Researcher: The target is a class I SAM-dependent methyltransferase from the Rhizobium/Agrobacterium group, possibly one domain of it. The binder is a 92-residue miniprotein.

Target sequence: MKLYESISFDEVHRNILDLLPEPPAAVLDIGAGSGRDAAALCVRGYVVTAVEPAKMLREEAARLHRELPIEWIEDSLPLLRRMGNRQFDLILISAVWMHLTKSTRRSAVHRLGRLLKPGGRVVVTFREGPADPIRAFSPVRLGEVLADSQSAGIQVIRQVEDPDRLERGKSQWTTVVLEKPL

Starting binder sequence: MKKKEKIKKLLEKFFKKFDKLVEKELKKLDEEEKKELEEFADFYKEYSFENSDSGNFKDAVDDLIDIAANDYIPPKLSLKYAKKLKKVVEEN

Predicted structure:
Amino acid sequence: MKLYESISFDEVHRNILDLLPEPPAAVLDIGAGSGRDAAALCVRGYVVTAVEPAKMLREEAARLHRELPIEWIEDSLPLLRRMGNRQFDLILISAVWMHLTKSTRRSAVHRLGRLLKPGGRVVVTFREGPADPIRAFSPVRLGEVLADSQSAGIQVIRQVEDPDRLERGKSQWTTVVLEKPL
Amino acid sequence: MKKKEKIKKLLEKFFKKFDKLVEKELKKLDEEEKKELEEFADFYKEYSFENSDSGNFKDAVDDLIDIAANDYIPPKLSLKYAKKLKKVVEEN
Repeated sequence: MKLYESISFDEVHRNILDLLPEPPAAVLDIGAGSGRDAAALCVRGYVVTAVEPAKMLREEAARLHRELPIEWIEDSLPLLRRMGNRQFDLILISAVWMHLTKSTRRSAVHRLGRLLKPGGRVVVTFREGPADPIRAFSPVRLGEVLADSQSAGIQVIRQVEDPDRLERGKSQWTTVVLEKPL
Repeated sequence: MKKKEKIKKLLEKFFKKFDKLVEKELKKLDEEEKKELEEFADFYKEYSFENSDSGNFKDAVDDLIDIAANDYIPPKLSLKYAKKLKKVVEEN
């Protein structure tokens, strides 16, 4: 997480840069944290909504990036209550997925499908691996994401495993891109 | 108008039955699971009626399909009522 935040947007998301929509486009950044991704996208001309449930993080990120027209919202997966019927061209979910309970992930995929415009994409990054009681991860398996996407009528258009990001850990970061049909 | 009222009545019938299933399931769940199911049920009830009231009838059908995706309540009732709603939406 800390190493991830010190790396530029292009380095972190190198495997999906070609899938970004042409700006101006509506982008939802879920689990925005420090606002690094949201700010990078806003500078690139995207219309960015950044969701962060933690008040202190959200307020600090908003202050840090106050010169950028980012919409900061208190909301969270799986329900994204404040999104209502809004639709987005791109939804980013970086390192949030493995913190959801297993019981809510299928519902989250269905909710995300409702928030996508036709042709819109969700980029989900998560850590694959066994349960880790120290880090309180609920295990995420690629097959679960694939099955939930199929049930929601959303197509997986890319999956990338990134073992070369860090050599010291045995955990593998996986990026999956989902696309809503036209 | 006639279509909107039919859909609203079906949603009322559905949620009356669904709320009873939720109450029964809550008795079996731990505190974290109770919170998850309560939040899920409250959200989709509100969302479904908002969609119906706004004339977003296809979205109201999709709401019941999404309700069926939960892990706590078996999907049979939700899918049954999604079919009933869809039939009304498709009437001329």

Every structure and binding outcome discussed here is computed; none has been measured in a laboratory.

Researcher: Is Y72H, in the loop after the binder's helix 3, bad news for binding?

Modeller: Neither good nor bad: predicted binding is about the same, so the starting design remains the best design so far. Tyr72 hydrogen-bonds to the target's Ser103 and rests against it. His72 keeps only the resting contact, and the binder's Glu36 loses its packing against Thr101. Perhaps that hydrogen bond contributes little here.

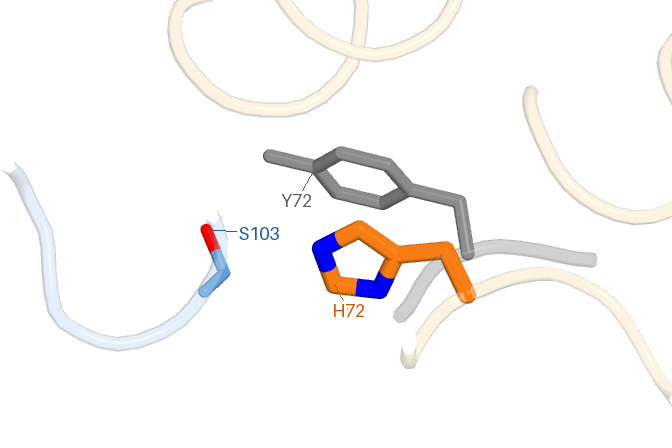
Y72H beside the target's Ser103, with the old side chain gray, the new one orange and the target blue. Only one of the repeated predictions is pictured each time, with dashes for its possible hydrogen bonds; some don't hold up in repeat predictions, and the text doesn't count them.

Researcher: Does E32P + E39Q + E46F, all in helix 2, reduce binding to the target?

Modeller: Yes, the predictions have it much reduced, and the best design so far is unchanged. Glu39 hydrogen-bonds to the target's Arg81 through its backbone, while Glu32 and Glu46 make only light contact with Thr101 and Arg81. The new design has no reliably predicted position on the target, so its contacts can't be read. Proline tends to disrupt a helix, which may be part of the trouble, but the three substitutions can't be separated.

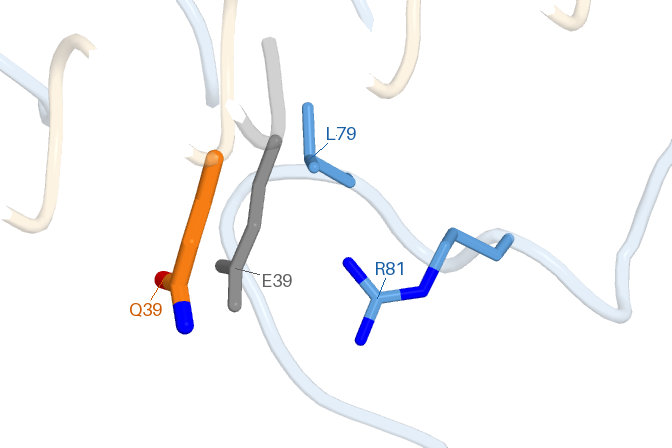
E39Q, with the target's Leu79 and Arg81.

Researcher: Should E32V + E39L + N51D, also in helix 2, be considered a downgrade from the best design so far?

Modeller: Yes, a large one by prediction, and it is not carried forward. Before the change, Glu39 has its backbone hydrogen bond to Arg81, Asn51 hydrogen-bonds to the target's Asn85, and Glu32 grazes Thr101. Afterwards no dependable placement remains. Losing two acids opposite a target surface with several arginines may hurt, though the blame can't be divided.

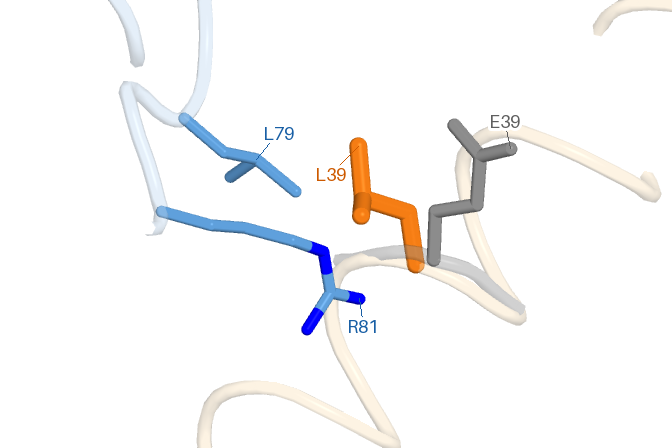
E39L laid onto the earlier design's pose, with the target's Leu79 and Arg81.

Researcher: Does D42S + N70E bind more tightly or more loosely than the best design so far? Residue 42 is in helix 2 and residue 70 in the loop after helix 3.

Modeller: Much more loosely, according to the predictions, so the starting design still stands. Asp42 only skims the target's Arg81, and Asn70 only skims Ser107. The variant has no trustworthy pose, and such slight starting contacts don't explain so large a loss.

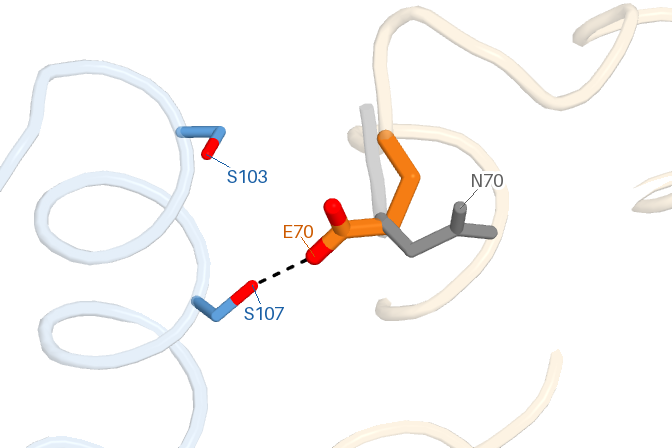
N70E, with the target's Ser103 and Ser107.

Researcher: Is D59A, in helix 3, bad news for binding?

Modeller: No, it's good news: binding is predicted to improve, and this becomes the best design so far. Asp59 forms a salt bridge with the target's Arg114, whereas Ala59 has only faint contact with Arg114 and Asn85. The gain is surprising from that contact alone. Asp63 and Asp66 also pair with Arg114 in the starting design, so a third acid may add more repulsion among the binder's own charges than attraction to the target.

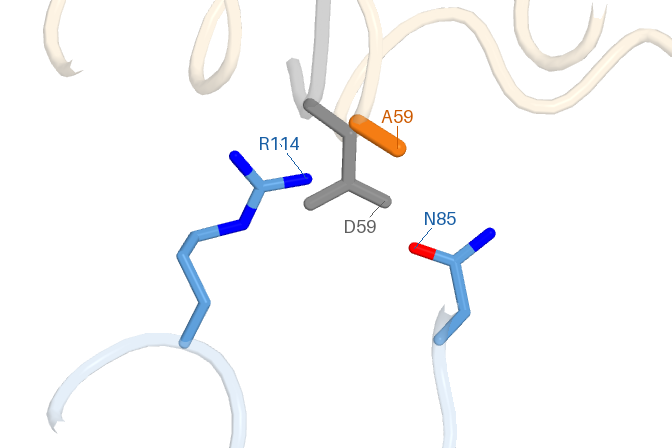
D59A, with the target's Asn85 and Arg114.

Researcher: Does E39R + A59V reduce binding to the target?

Modeller: Yes, sharply, in the predictions; D59A alone remains the best design so far. Glu39 has been giving its backbone hydrogen bond to Arg81, and Ala59 has been lightly touching Asn85 and Arg114. No reliable pose survives. Arg39 would bring positive charge near the target's Arg81, a plausible source of repulsion, but the effect of the larger Val59 isn't isolated.

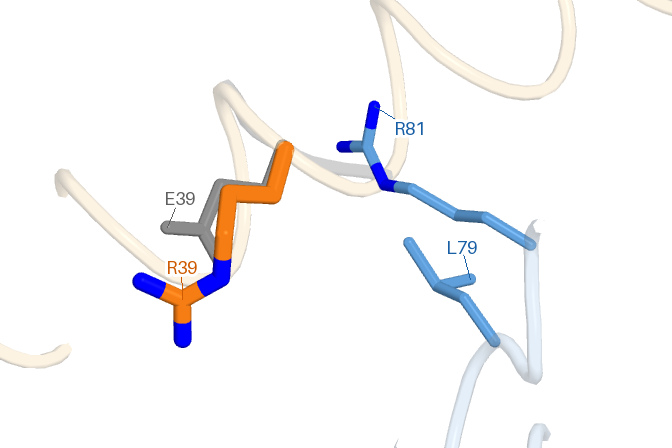
E39R, with the target's Leu79 and Arg81.

Researcher: Is E36D + N70I, in helix 2 and the following loop region after helix 3, a downgrade from the best design so far?

Modeller: Yes, a severe one by prediction, and neither substitution is kept. Glu36 hydrogen-bonds to the target's Thr101 and Ser103 and lies against Thr101 and Thr104; Asn70 hydrogen-bonds to Arg106 through its backbone. The new arrangement can't be placed with confidence. Aspartate is shorter than glutamate and may not reach as well, but N70I could equally be responsible.

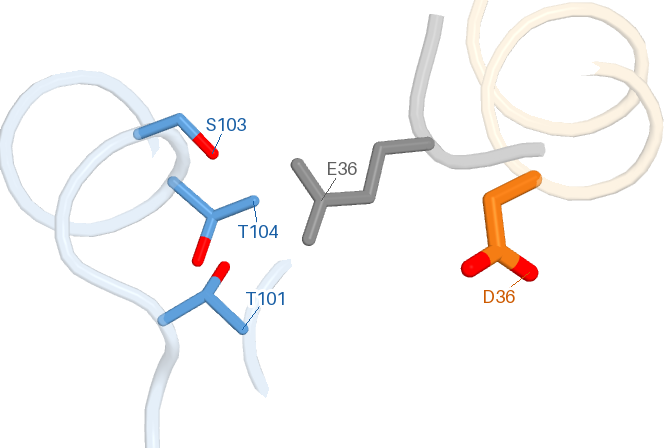
E36D laid onto the earlier design's pose, with the target's Thr101, Ser103 and Thr104.

Researcher: Does E39D + F40M, in helix 2, bind more tightly or more loosely than the best design so far?

Modeller: More loosely, the predictions say, so the best design so far stays put. Asp39 keeps the backbone hydrogen bond to Arg81. Phe40 sits against the target's Ser107, but Met40 has only a glancing contact with Leu79. Elsewhere, Tyr47 gains a hydrogen bond to the backbone of Asn85, and Tyr72 loses its packing against Ser103. Losing the broad aromatic face at 40 may matter most, though the pair was not split.

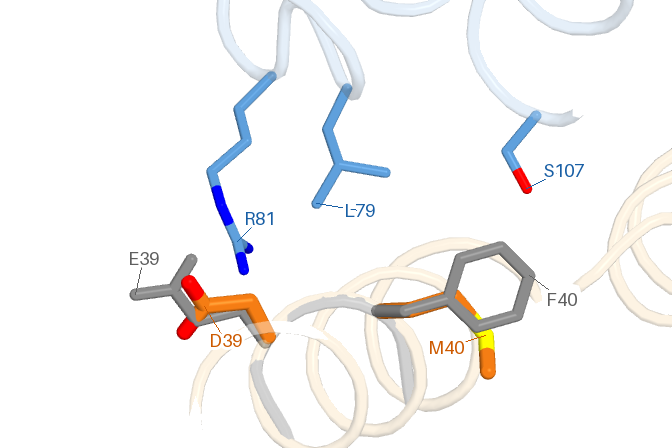
E39D + F40M, with the target's Leu79, Arg81 and Ser107.

Researcher: Is D66T, in helix 3, bad news for binding?

Modeller: Yes, very bad news as predicted, and it is dropped. Asp66 lies against the target's Arg114 and forms a salt bridge with it. Thr66 carries no charge to replace that pairing, and the design no longer has a believable pose. As the only substitution, it accounts for the loss, which suggests this acid matters even with others nearby.

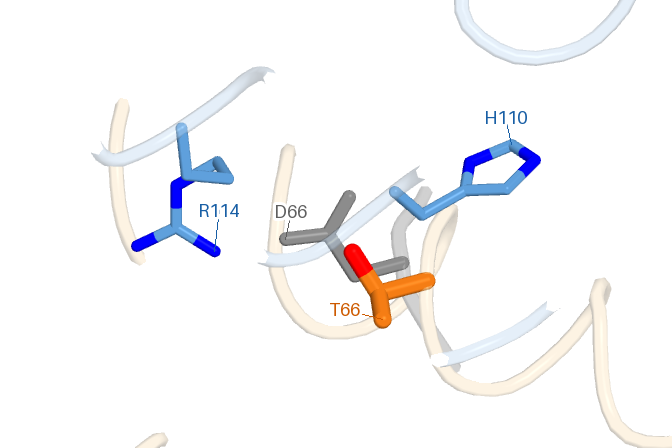
D66T, with the target's His110 and Arg114.

Researcher: Does D42E + Y47L, in helix 2, reduce binding to the target?

Modeller: No, predicted binding increases greatly, and both substitutions enter the best design so far. Tyr47 has hydrogen bonds to Asn85, Arg111 and the backbone of Gly84, and it packs against Gly84 and Asn85. Leu47 makes only weak contacts with Gly84, Asn85, Arg111 and Arg114. Glu42 lightly meets Arg81, and the binder's Phe43 gains packing against Arg111. The contact list alone would not foretell this gain; perhaps burying tyrosine's polar group costs more than its bonds return. The two substitutions' shares are unknown.

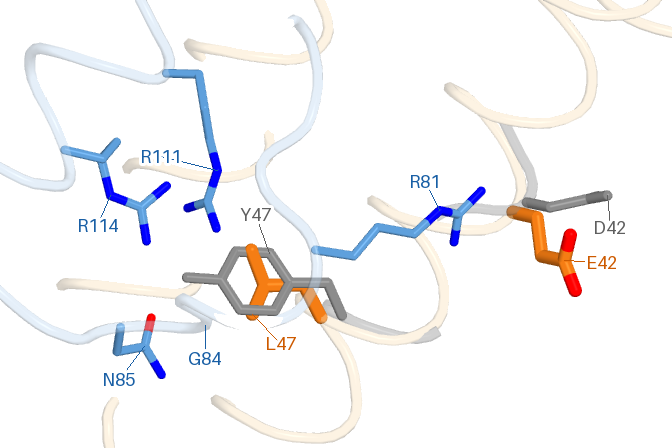
D42E + Y47L, with the target's Arg81, Gly84, Asn85, Arg111 and Arg114.

Researcher: Is F43L + Y44N + A69V, in helices 2 and 3, a downgrade from the best design so far?

Modeller: Yes, a steep one in the predictions, and the best design so far holds its place. Phe43 packs against the target's Leu79, Arg81 and Arg111. Tyr44 lightly meets Leu79 and Arg111, while Ala69 rests on His110 and gives a backbone hydrogen bond to Arg106. With the variant's pose uncertain, these contacts can't be traced further. Leucine offers less surface than phenylalanine, one possible contributor among three.

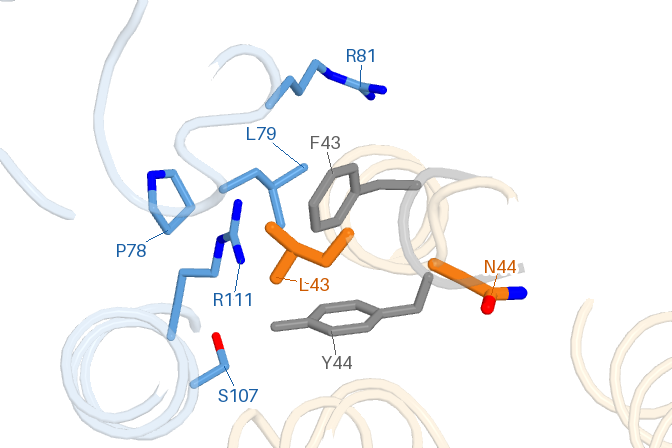
F43L + Y44N laid onto the earlier design's pose, with the target's Pro78, Leu79, Arg81, Ser107 and Arg111.

Researcher: Does E36A + Y44I + D66G bind more tightly or more loosely than the best design so far? The first two are in helix 2, the third in helix 3.

Modeller: Far more loosely, by prediction, so nothing is carried forward. Glu36 hydrogen-bonds to Thr101 and Ser103, Asp66 forms its salt bridge with Arg114, and Tyr44 has slight contact with Leu79 and Arg111. No secure pose remains. Alanine and glycine can't supply the lost polar and charged groups, which probably contributes, but the design doesn't apportion the damage.

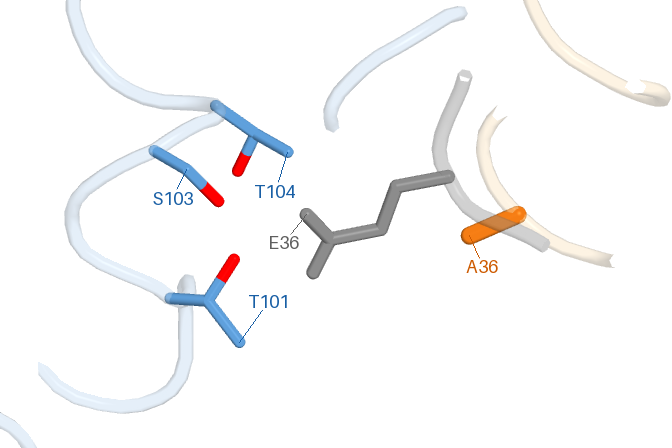
E36A laid onto the earlier design's pose, with the target's Thr101, Ser103 and Thr104.

Researcher: Is L47F + I65N + A82V, in helices 2, 3 and 4, bad news for binding?

Modeller: No, it's good news: binding is predicted to improve, and all three join the best design so far. Phe47 packs against the target's Gly84 and Asn85, which Leu47 only grazed. Phe43 gives up its packing against Arg111. Positions 65 and 82 have no steady target contact before or after. The larger aromatic surface at 47 may help, though the other two could act through the binder's own fold.

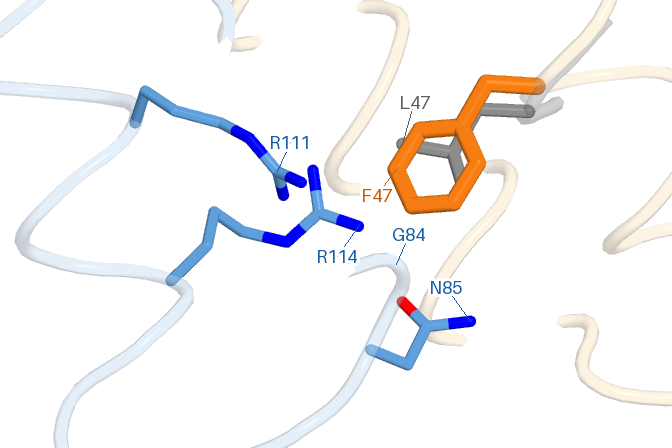
L47F, with the target's Gly84, Asn85, Arg111 and Arg114.

Researcher: Does F43E + F47Y + Y72F reduce binding to the target?

Modeller: Yes, drastically, as modelled, and the best design so far is untouched. Phe43 packs against Leu79 and Arg81, Phe47 against Gly84 and Asn85, and Tyr72 hydrogen-bonds to Ser103. The variant can't be placed reliably. Glu43 swaps a nonpolar surface for a charged one, a poor match for Leu79, but the three effects remain tangled.

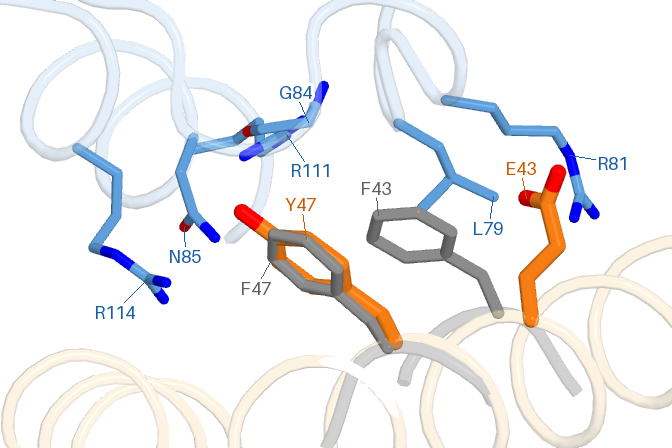
F43E + F47Y laid onto the earlier design's pose, with the target's Leu79, Arg81, Gly84, Asn85, Arg111 and Arg114.

Researcher: Is F47L + N70M a downgrade from the best design so far?

Modeller: Yes, a plain one by prediction, and it goes no further. Leu47 merely grazes Asn85, and Met70 loses the backbone hydrogen bond to Arg106, keeping faint contact with Arg106 and Ser107. Phe40 gains packing against Pro78, Leu79 and Thr104, evidently not enough to compensate. Less surface at 47 is a likely factor, not an isolated one.

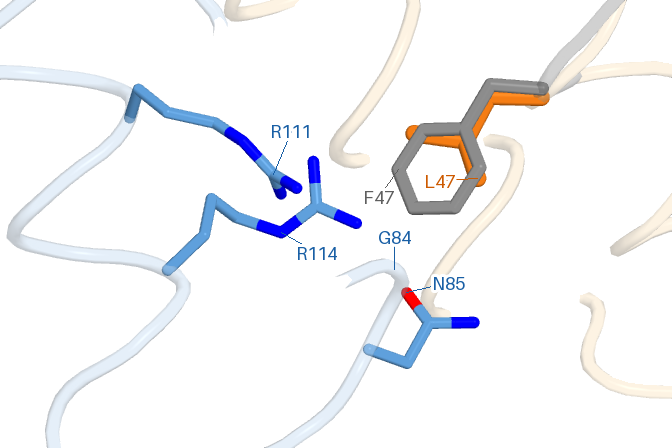
F47L, with the target's Gly84, Asn85, Arg111 and Arg114.

Researcher: Does E32K + F40R + F47M, all in helix 2, bind more tightly or more loosely than the best design so far?

Modeller: Much more loosely, the predictions indicate, so the best design so far is kept. Arg40 still packs against Ser107 and adds a hydrogen bond to it. Met47 stays against Gly84 but leaves Asn85, and Lys32 has no steady contact. Glu36 loses its hydrogen bond to Ser103 and its packing against Thr104, and Asn70 loses its backbone bond to Arg106. Two added positive charges may suit this arginine-rich surface poorly.

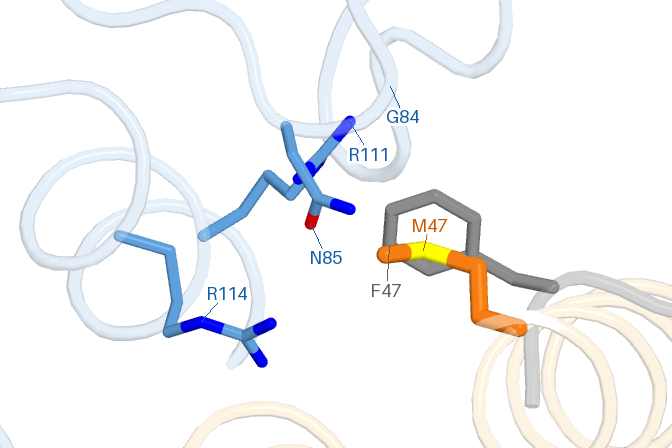
F47M, with the target's Gly84, Asn85, Arg111 and Arg114.

Researcher: Which design is best overall?

Modeller: The one combining D59A, D42E, Y47F, I65N and A82V, predicted to bind far better than the starting design.

Final binder sequence: MKKKEKIKKLLEKFFKKFDKLVEKELKKLDEEEKKELEEFAEFYKEFSFENSDSGNFKAAVDDLNDIAANDYIPPKLSLKYVKKLKKVVEEN

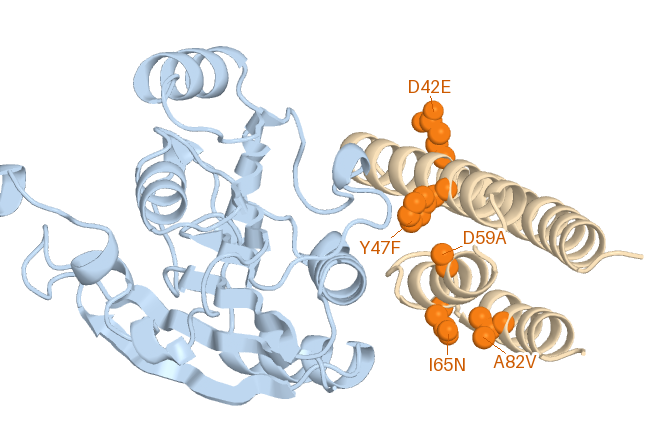
The whole final complex, target pale blue and binder pale orange, with side chains that differ from the start as orange spheres.

Researcher: What does this target want from a binder?

Modeller: The predictions favor a helix 2 with nonpolar aromatics at 40, 43 and 47, facing Ser107, Leu79 with Arg81, and Gly84 with Asn85. At 47, phenylalanine looks preferable to tyrosine, leucine or methionine, though every comparison involves other substitutions. Glu36 suits Thr101 and Ser103; both replacements there sit in losing combinations.

On helix 3, acids should face Arg114. Asp66 has the clearest support, since D66T alone is very costly, while Asp62 and Asp63 also pair with Arg114 but are untested. More acid is not always better: alanine at 59 beats aspartate on its own. Asn70 is best left alone, as all three replacements appear in losing designs, and Tyr72 tolerates histidine.

What to avoid, the predictions suggest, is positive charge at 39 or 40, a charged residue at 43, and proline within helix 2. Those warnings come from combined substitutions, so they are cautions rather than rules. Nor should contacts simply be counted: losing a salt bridge at 59, or hydrogen bonds at 47, accompanies predicted gains.